Biochemist: Which surface of the target does this binder cover?

Structural biologist: The target is a YxeA family protein from Peptostreptococcaceae. The modelled site centres on its first strand, Met1 to Lys9, which mixes the basic residues Arg2, Arg6 and Lys9 with greasy Ile5. Alongside lie His64 and the strand from Asp78 to Glu81, and at one end a loop from Glu25 to Trp29. Every pose and verdict here is a structure prediction model's opinion of the interface, not a laboratory result.

Biochemist: Here are the sequences.
Target: MRTSIRTDKYFVKIEQDGVIENNKEKNPWIYKYETTAYNKKGKSIKVSFYADKNLKKGAYICVHVGGTGEKKDIYGVDSFEEVNINDVPKLAKEELDMK
Starting binder, our first template: EEEYILEVKRTPLPNGITRVTATLYDENDVALVQIILDVKSTDPKVVNRVIKILQKKALQYAHKNPETGGPIRLRGSYSEDDNGVIDLEEIQ

Modelled complex:
Amino acid sequence: MRTSIRTDKYFVKIEQDGVIENNKEKNPWIYKYETTAYNKKGKSIKVSFYADKNLKKGAYICVHVGGTGEKKDIYGVDSFEEVNINDVPKLAKEELDMK
Amino acid sequence: EEEYILEVKRTPLPNGITRVTATLYDENDVALVQIILDVKSTDPKVVNRVIKILQKKALQYAHKNPETGGPIRLRGSYSEDDNGVIDLEEIQ
């Protein structure tokens, strides 16, 4: 079975603890984050994702988001990883660091 | 925009085990990640749930490591008692 996957890079800054949801049966991903993410052009979307640990405040995260061609109120995330501040595109960093 | 193809094979093994082989390729058909997981179940619902988890893990491994020297290869096993936790060990 072959599945095509398309994602776009967006960036978030962790400023709040993840919200612990009731653990679904056989799901280790219990820390929920809902926040605004910015791409390299400064475009914003709202994202929701789950982590298996509480992410460190101040961390910059690259989120890989599928289906951004459809307009949604909130997007799920296919994957994410912590990145160094120097890896955050300039326009995204400006938005993330704004008040 | 990032483009990938996930290829999944299911191989029945003895003792009620389904071997799932998930290979993630980039847009140039270069293999980035390969995960081999022995699932202690023949139930398609269990196996399909595991495949969704493996897709996310494969993408995470691909994005964490720059392209060099061939695909990242990982192996593990899984049972329903693991509550969706899949522990993978990198192999050569």
């Amino acid at each position: 079975m072959r599945t095509s996957i398309r994602t776009d890079k967006y960036f978030v800054k962790i400023e709040q603890d993840g919200v612990i949801e009731n653990n679904k049966e056989k799901n280790p991903w219990i820390y929920k984050y809902e926040t605004t993410a910015y791409n390299k052009k400064g475009k914003s979307i709202k994202v929701s994702f789950y982590a298996d640990k509480n992410l460190k405040k101040g961390a910059y995260i690259c989120v890989h988001v599928g289906g951004t061609g459809e307009k949604k109120d909130i997007y799920g995330v296919d994957s994410f990883e912590e990145v160094n501040i120097n890896d955050v595109p300039k326009l995204a960093k400006e938005e993330l660091d704004m008040k | 925009e990032e483009e990938y193809i996930l290829e999944v094979k299911r191989t029945p093994l003895p003792n009620g085990i389904t071997r799932v082989t998930a290979t993630l390729y980039d847009e140039n058909d270069v293999a980035l990640v390969q995960i081999i997981l022995d699932v202690k179940s023949t139930d398609p619902k269990v196996v399909n749930r595991v495949i969704k988890i493996l897709q996310k893990k494969a993408l995470q491994y691909a994005h964490k490591n720059p392209e060099t020297g061939g695909p990242i290869r990982l192996r593990g096993s899984y049972s329903e008692d693991d509550n969706g936790v899949i522990d993978l060990e990198e192999i050569q």
What does the template touch at the outset?

Structural biologist: Nothing we can name. It has no confidently predicted pose, so its contacts are unknown until a mutant gives us one.

Biochemist: Then I hope you don't mind my asking, but does the double mutation Gly84 to Arg with Val85 to Ile, in the binder's C-terminal loop, reduce how well it holds onto the target?

Structural biologist: No, the predicted hold is unaffected, and the template stays. The pose remains uncertain, so there are no contacts to explain why this pair is neutral.

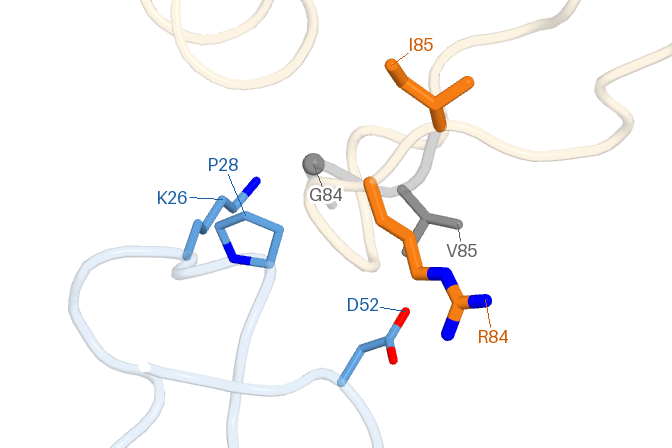
Binder mutations Gly84 to Arg and Val85 to Ile, old side chains gray and new ones orange, with target residues Lys26, Pro28 and Asp52 in blue. Dashes in these pictures mark polar contacts in a single prediction; some don't hold up in repeat predictions, and the text doesn't count them.

Biochemist: Does Glu1 to Asp, at the binder's N-terminus, leave binding intact? The old contacts are again unknown.

Structural biologist: Yes, binding is predicted to be essentially untouched, and the template is kept. No reliable contacts appear. The mutation keeps the acid and only shortens it, which probably explains the small effect.

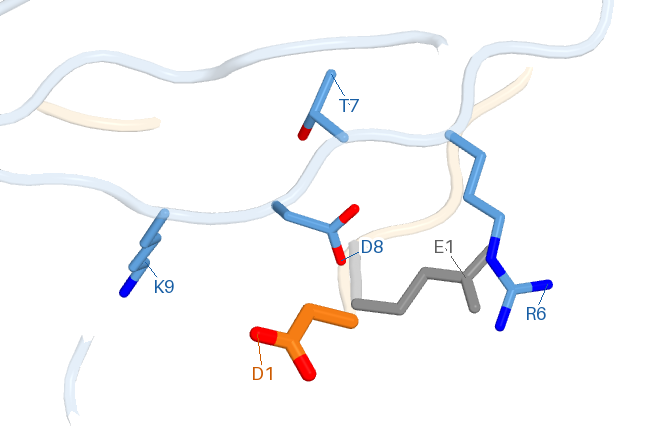
Binder mutation Glu1 to Asp, with target residues Arg6, Thr7, Asp8 and Lys9.

Biochemist: Now the helix. Does Leu59 to Gln make this binder stickier to the target?

Structural biologist: No, less sticky, by prediction, so the template stands. Neither version has a dependable pose. My inference is that position 59 prefers a greasy side chain to a polar one.

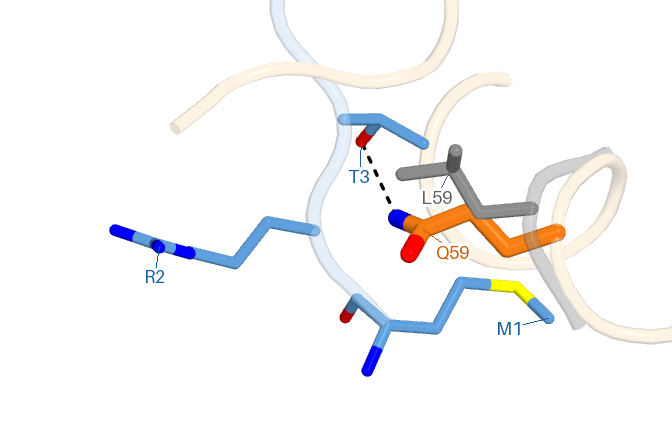
Binder mutation Leu59 to Gln, the old binder laid onto the new pose, with target residues Met1, Arg2 and Thr3.

Biochemist: Predict the outcome of Leu59 to Gln combined with Glu80 to Arg, in the loop after the helix, on complex formation with the target.

Structural biologist: Complex formation is predicted to be disfavoured, and the template is unchanged. There is still no trustworthy pose. Gln59 was already unfavourable alone, and adding Arg80 doesn't bring the mutant back up to the template. What Arg80 does by itself can't be read from this pair.

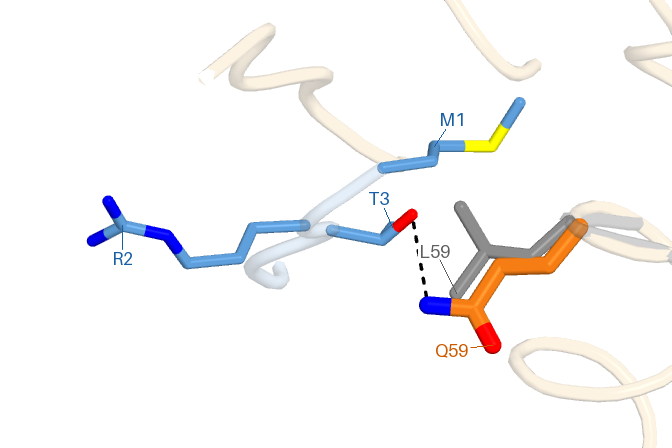
Binder mutation Leu59 to Gln from the double mutant, the old binder laid onto the new pose, with target residues Met1, Arg2 and Thr3.

Biochemist: Any binding benefit from Leu6 to Gly, in the binder's first strand?

Structural biologist: None. It's a predicted liability, and we keep the template. Contacts are undefined before and after, but glycine removes the whole greasy side chain, and that is the likely cost.

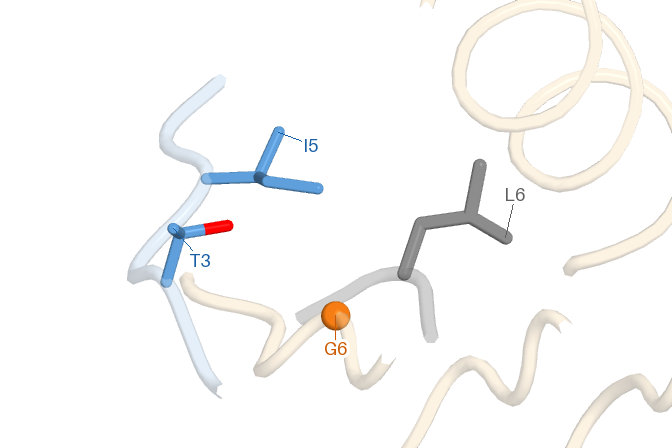
Binder mutation Leu6 to Gly, with target residues Thr3 and Ile5.

Biochemist: I hope you don't mind my asking, but does Glu1 to Ser together with Ile5 to Thr reduce how well the binder holds onto the target?

Structural biologist: No, the hold is predicted to become firmer, and this double mutant becomes the template. Its contacts can now be read: binder Ser1 hydrogen-bonds to target Asp8, and binder Thr5 packs against target Arg2. Swapping an acid for a neutral residue near Asp8 probably removes a repulsion, though the two mutations came together and can't be credited separately.

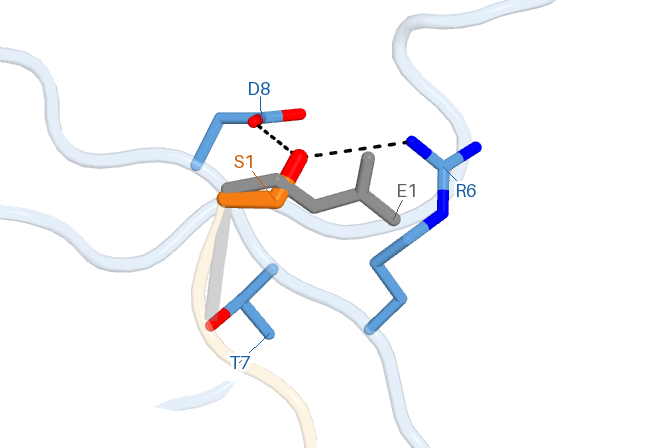
Binder mutation Glu1 to Ser, with target residues Arg6, Thr7 and Asp8.

Biochemist: In that template, helix residue Gln60 only grazes target Ser79 and Phe80. Does Gln60 to His leave binding intact?

Structural biologist: Yes, and it is predicted to improve it, so His60 joins the template. The histidine side chain hydrogen-bonds to the backbone of target Phe80. That new polar contact is the likely source of the gain.

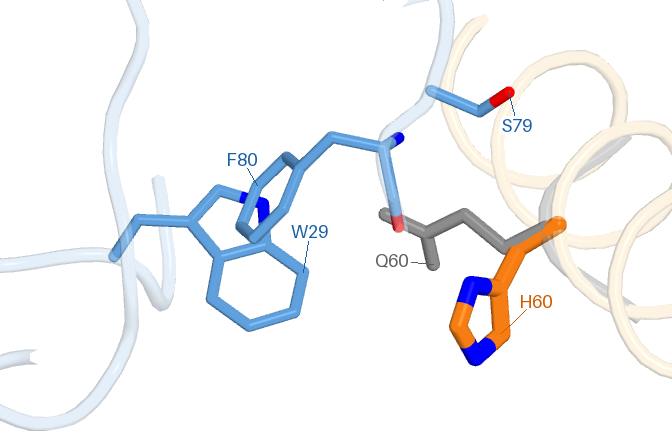
Binder mutation Gln60 to His, with target residues Trp29, Ser79 and Phe80.

Biochemist: Val8, at the end of the binder's first strand, pairs backbone to backbone with target Met1. Does Val8 to Ala make this binder stickier to the target?

Structural biologist: No, about equally sticky, by prediction, and the template remains. Ala8 keeps the same backbone hydrogen bond. The contact seems to depend little on the side chain, which would explain why trimming it costs nothing visible.

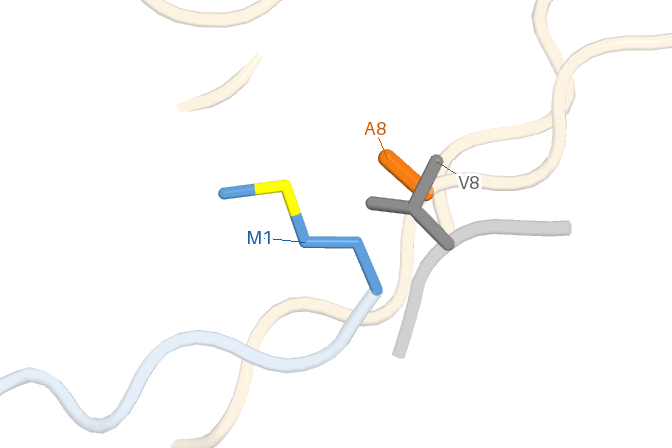
Binder mutation Val8 to Ala, with target residue Met1.

Biochemist: Back to Leu6, which the model now shows in a backbone hydrogen bond with target Thr3. Predict the outcome of Leu6 to Gln on complex formation with the target.

Structural biologist: Complex formation is predicted to be disfavoured, and the template holds its place. Gln6 keeps the backbone bond to Thr3, so the loss lies elsewhere. As with glycine, the greasy side chain is gone, and I infer that this is what hurts.

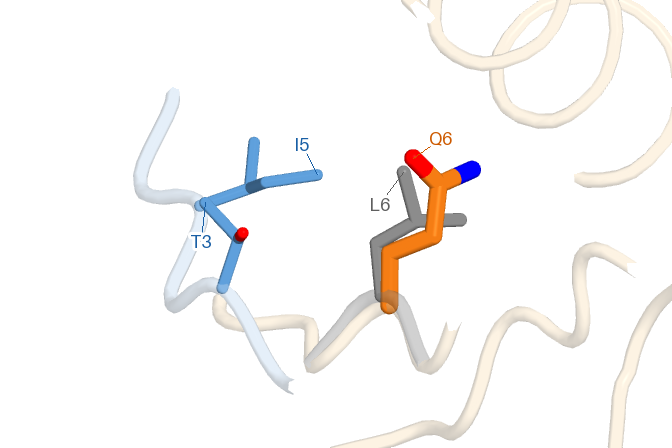
Binder mutation Leu6 to Gln, with target residues Thr3 and Ile5.

Biochemist: Leu24, in the binder's second strand, makes only slight contact with target Ile5. Any binding benefit from Leu24 to Gln?

Structural biologist: None. It's a severe predicted liability, and the template survives. The confident pose disappears altogether. A polar side chain probably suits this greasy spot badly.

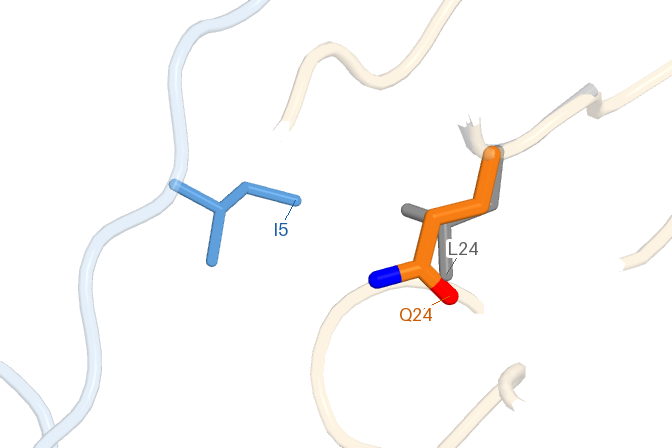
Binder mutation Leu24 to Gln, laid onto the earlier design's pose, with target residue Ile5.

Biochemist: I hope you don't mind my asking, but does Leu6 to Lys, at the residue paired with target Thr3, reduce how well the binder holds onto the target?

Structural biologist: Yes, the predicted hold is greatly reduced, and we stay with the template. No reliable pose remains, so even the Thr3 pairing can't be confirmed. Lysine brings a charge where leucine was greasy, and target Arg2 and Arg6 already make this strand basic, so it is plausibly a poor fit.

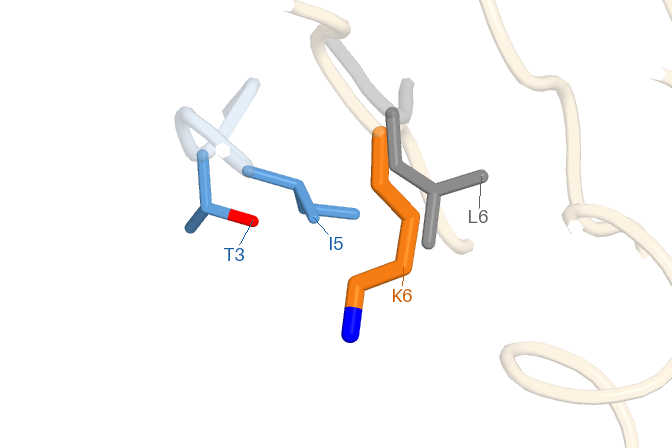
Binder mutation Leu6 to Lys, with target residues Thr3 and Ile5.

Biochemist: Leu59 now shows light contact with target Ile5, Asp78 and Ser79. Does Leu59 to Phe leave binding intact?

Structural biologist: No, it is predicted to impair binding badly, and the template is retained. The pose is lost. Phenylalanine is greasy too, so polarity can't be the complaint here; its larger ring may simply not fit.

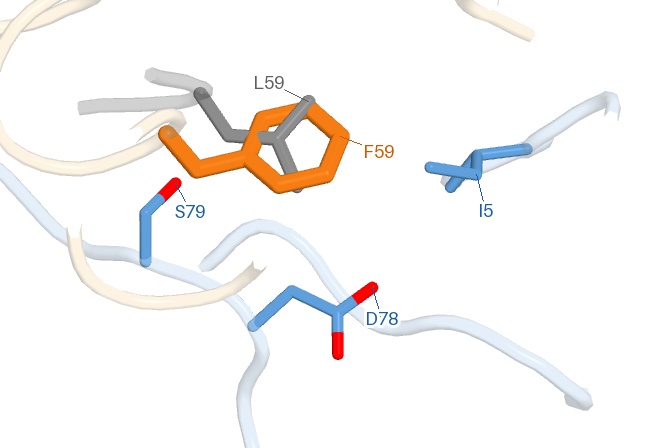
Binder mutation Leu59 to Phe, with target residues Ile5, Asp78 and Ser79.

Biochemist: Does Leu24 to Met, a greasy replacement beside target Ile5, make this binder stickier to the target?

Structural biologist: No, less sticky, by prediction, so Leu24 stays in the template. Oddly, Met24 packs more fully against Ile5 than leucine did. The contacts don't explain the loss.

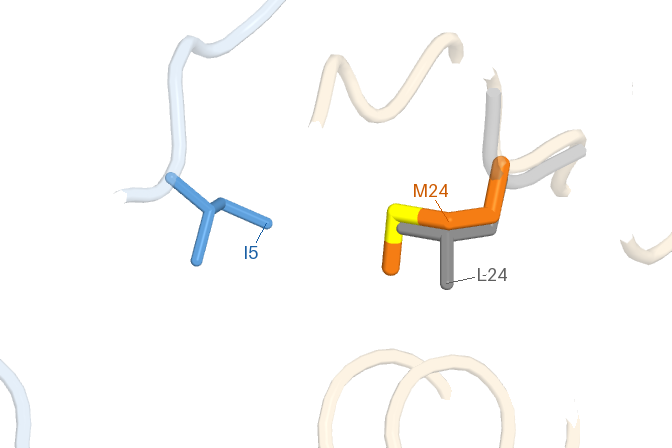
Binder mutation Leu24 to Met, with target residue Ile5.

Biochemist: Glu2, in the first strand, pairs by backbone with target Thr7, hydrogen-bonds to Thr7 and His64, and packs on Lys9. Predict the outcome of Glu2 to Gln plus Leu59 to Phe on complex formation with the target.

Structural biologist: Complex formation is predicted to be strongly disfavoured, and the template stays put. No confident contacts survive. Phe59 alone was just as damaging in kind, so this mutant tells us nothing definite about Gln2.

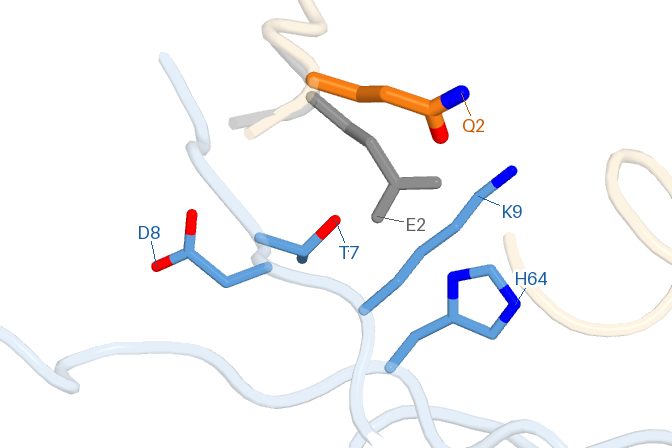
Binder mutation Glu2 to Gln from the double mutant, with target residues Thr7, Asp8, Lys9 and His64.

Biochemist: Gly84, in the C-terminal loop, only brushes target Lys26 and Pro28. Any binding benefit from Gly84 to Trp?

Structural biologist: Yes, a predicted benefit, and Trp84 enters the template. It packs against target Glu25, and binder Arg49 now packs there as well. A large aromatic side chain probably gives the loop surface that glycine lacks.

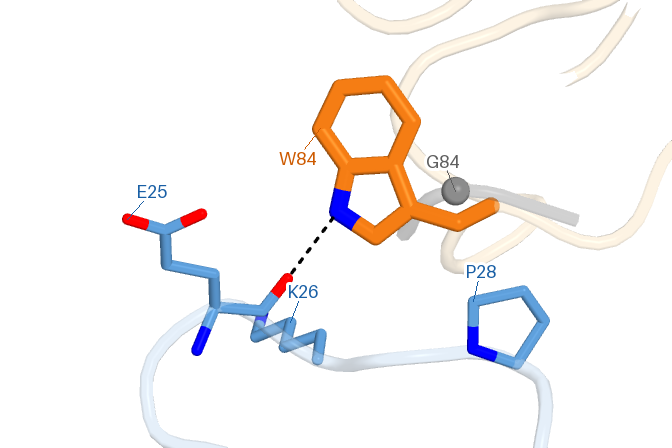
Binder mutation Gly84 to Trp, with target residues Glu25, Lys26 and Pro28.

Biochemist: Tyr4, in the first strand, pairs by backbone with target Ile5 and packs on it. I hope you don't mind my asking, but does Tyr4 to Lys reduce how well the binder holds onto the target?

Structural biologist: Yes, the predicted hold is greatly reduced, and Tyr4 remains in the template. Lys4 keeps the backbone pairing but loses the packing. Elsewhere, binder Glu2 and Asp29 gain salt bridges to target Lys9 and Arg2, and binder His63 packs on target Glu81, while Glu2 loses its bond to Thr7 and His60 its bond to Phe80. The likeliest reason is the missing aromatic ring against Ile5.

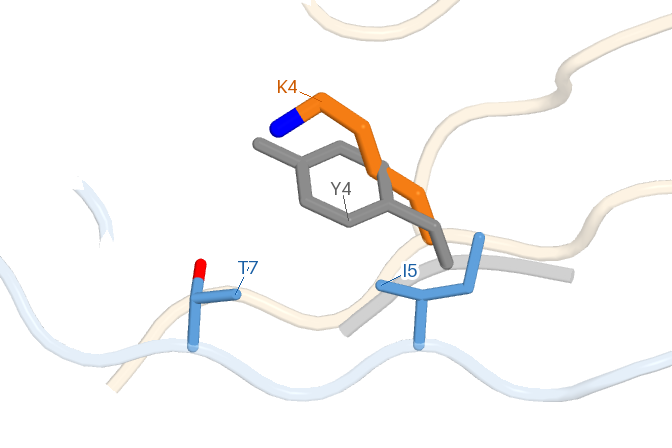
Binder mutation Tyr4 to Lys, with target residues Ile5 and Thr7.

Biochemist: Helix residue Lys56 lies loosely near target Val77, Asp78 and Ser79. Does Lys56 to Met leave binding intact?

Structural biologist: Yes, and it is predicted to improve it by a wide margin, so Met56 is now in the template. It packs on target Trp29 and Ser79, although Arg49 no longer packs on Glu25. An uncharged, greasy side chain plausibly suits Trp29 better than lysine.

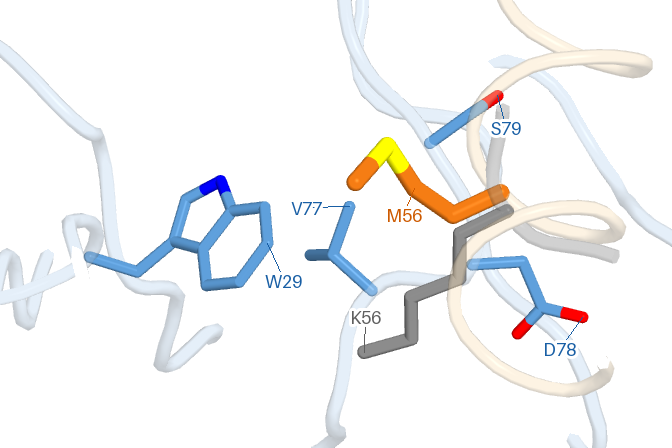
Binder mutation Lys56 to Met, with target residues Trp29, Val77, Asp78 and Ser79.

Biochemist: Glu3, in the first strand, packs on target Arg6 and forms a salt bridge with it. Does Glu3 to Gln make this binder stickier to the target?

Structural biologist: No, far less sticky, by prediction, and the template keeps Glu3. Gln3 still packs on Arg6, but the salt bridge is gone. Losing the negative charge is the likely cause.

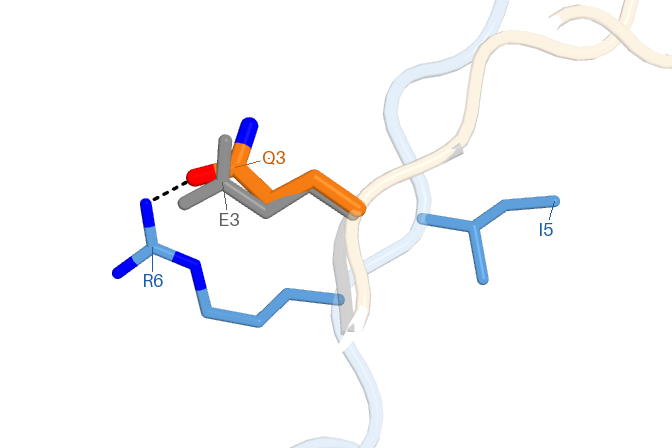
Binder mutation Glu3 to Gln, with target residues Ile5 and Arg6.

Biochemist: Asn83, next to Trp84, packs on target Lys26. Predict the outcome of Asn83 to Ser on complex formation with the target.

Structural biologist: Complex formation is predicted to be strongly disfavoured, and the template keeps Asn83. The smaller Ser83 hardly reaches Lys26, which may be part of the reason. Binder Tyr4 also stops packing on Ile5, and the contacts don't show how the two are linked.

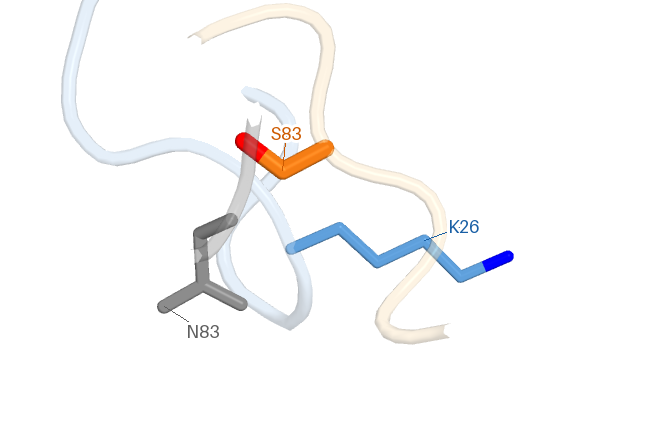
Binder mutation Asn83 to Ser, with target residue Lys26.

Biochemist: So where does that leave us?

Structural biologist: The best design is the template carrying Ser1, Thr5, Met56, His60 and Trp84, predicted to be far better than the start, with a confident interface.
Final binder: SEEYTLEVKRTPLPNGITRVTATLYDENDVALVQIILDVKSTDPKVVNRVIKILQMKALHYAHKNPETGGPIRLRGSYSEDDNWVIDLEEIQ

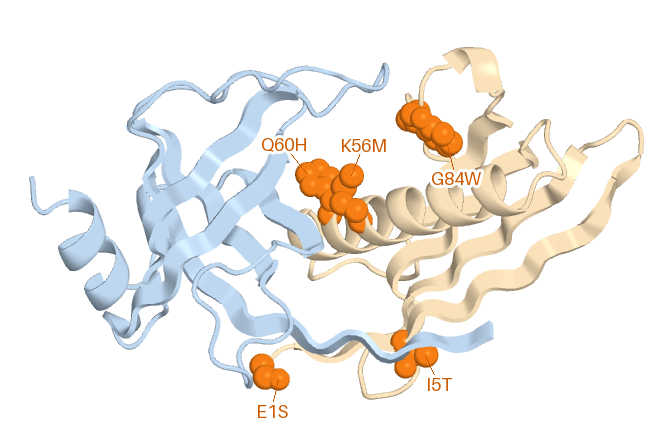
The whole final complex, target pale blue and binder pale orange, with the side chains that differ from the start as orange spheres.

Biochemist: What does this target want from a binder?

Structural biologist: The predictions favor a first strand that pairs along target Met1 to Thr7 and carries acids for its basic residues. Glu3 to Arg6 is the tested case; Glu7 to Arg2 looks similar in the final model but was never varied. Position 4 favors an aromatic ring on Ile5, not lysine. Position 6 favors leucine over glycine, glutamine or lysine, while position 8 tolerates alanine.

Biochemist: And beyond that strand?

Structural biologist: Keep leucine at 24 and 59: polar replacements do badly there, and so do the greasy ones tried, methionine at 24 and phenylalanine at 59. On the helix, the predictions favor a greasy residue at 56 for Trp29 and histidine at 60 for the Phe80 backbone. In the loop, they favor Asn83 by Lys26 and a broad aromatic at 84; arginine there, tried only alongside Ile85, brought no gain. Ser1 and Thr5 helped as a pair, so their separate shares stay open. Above all, avoid putting lysine against the basic first strand, or giving up an acid that already meets an arginine.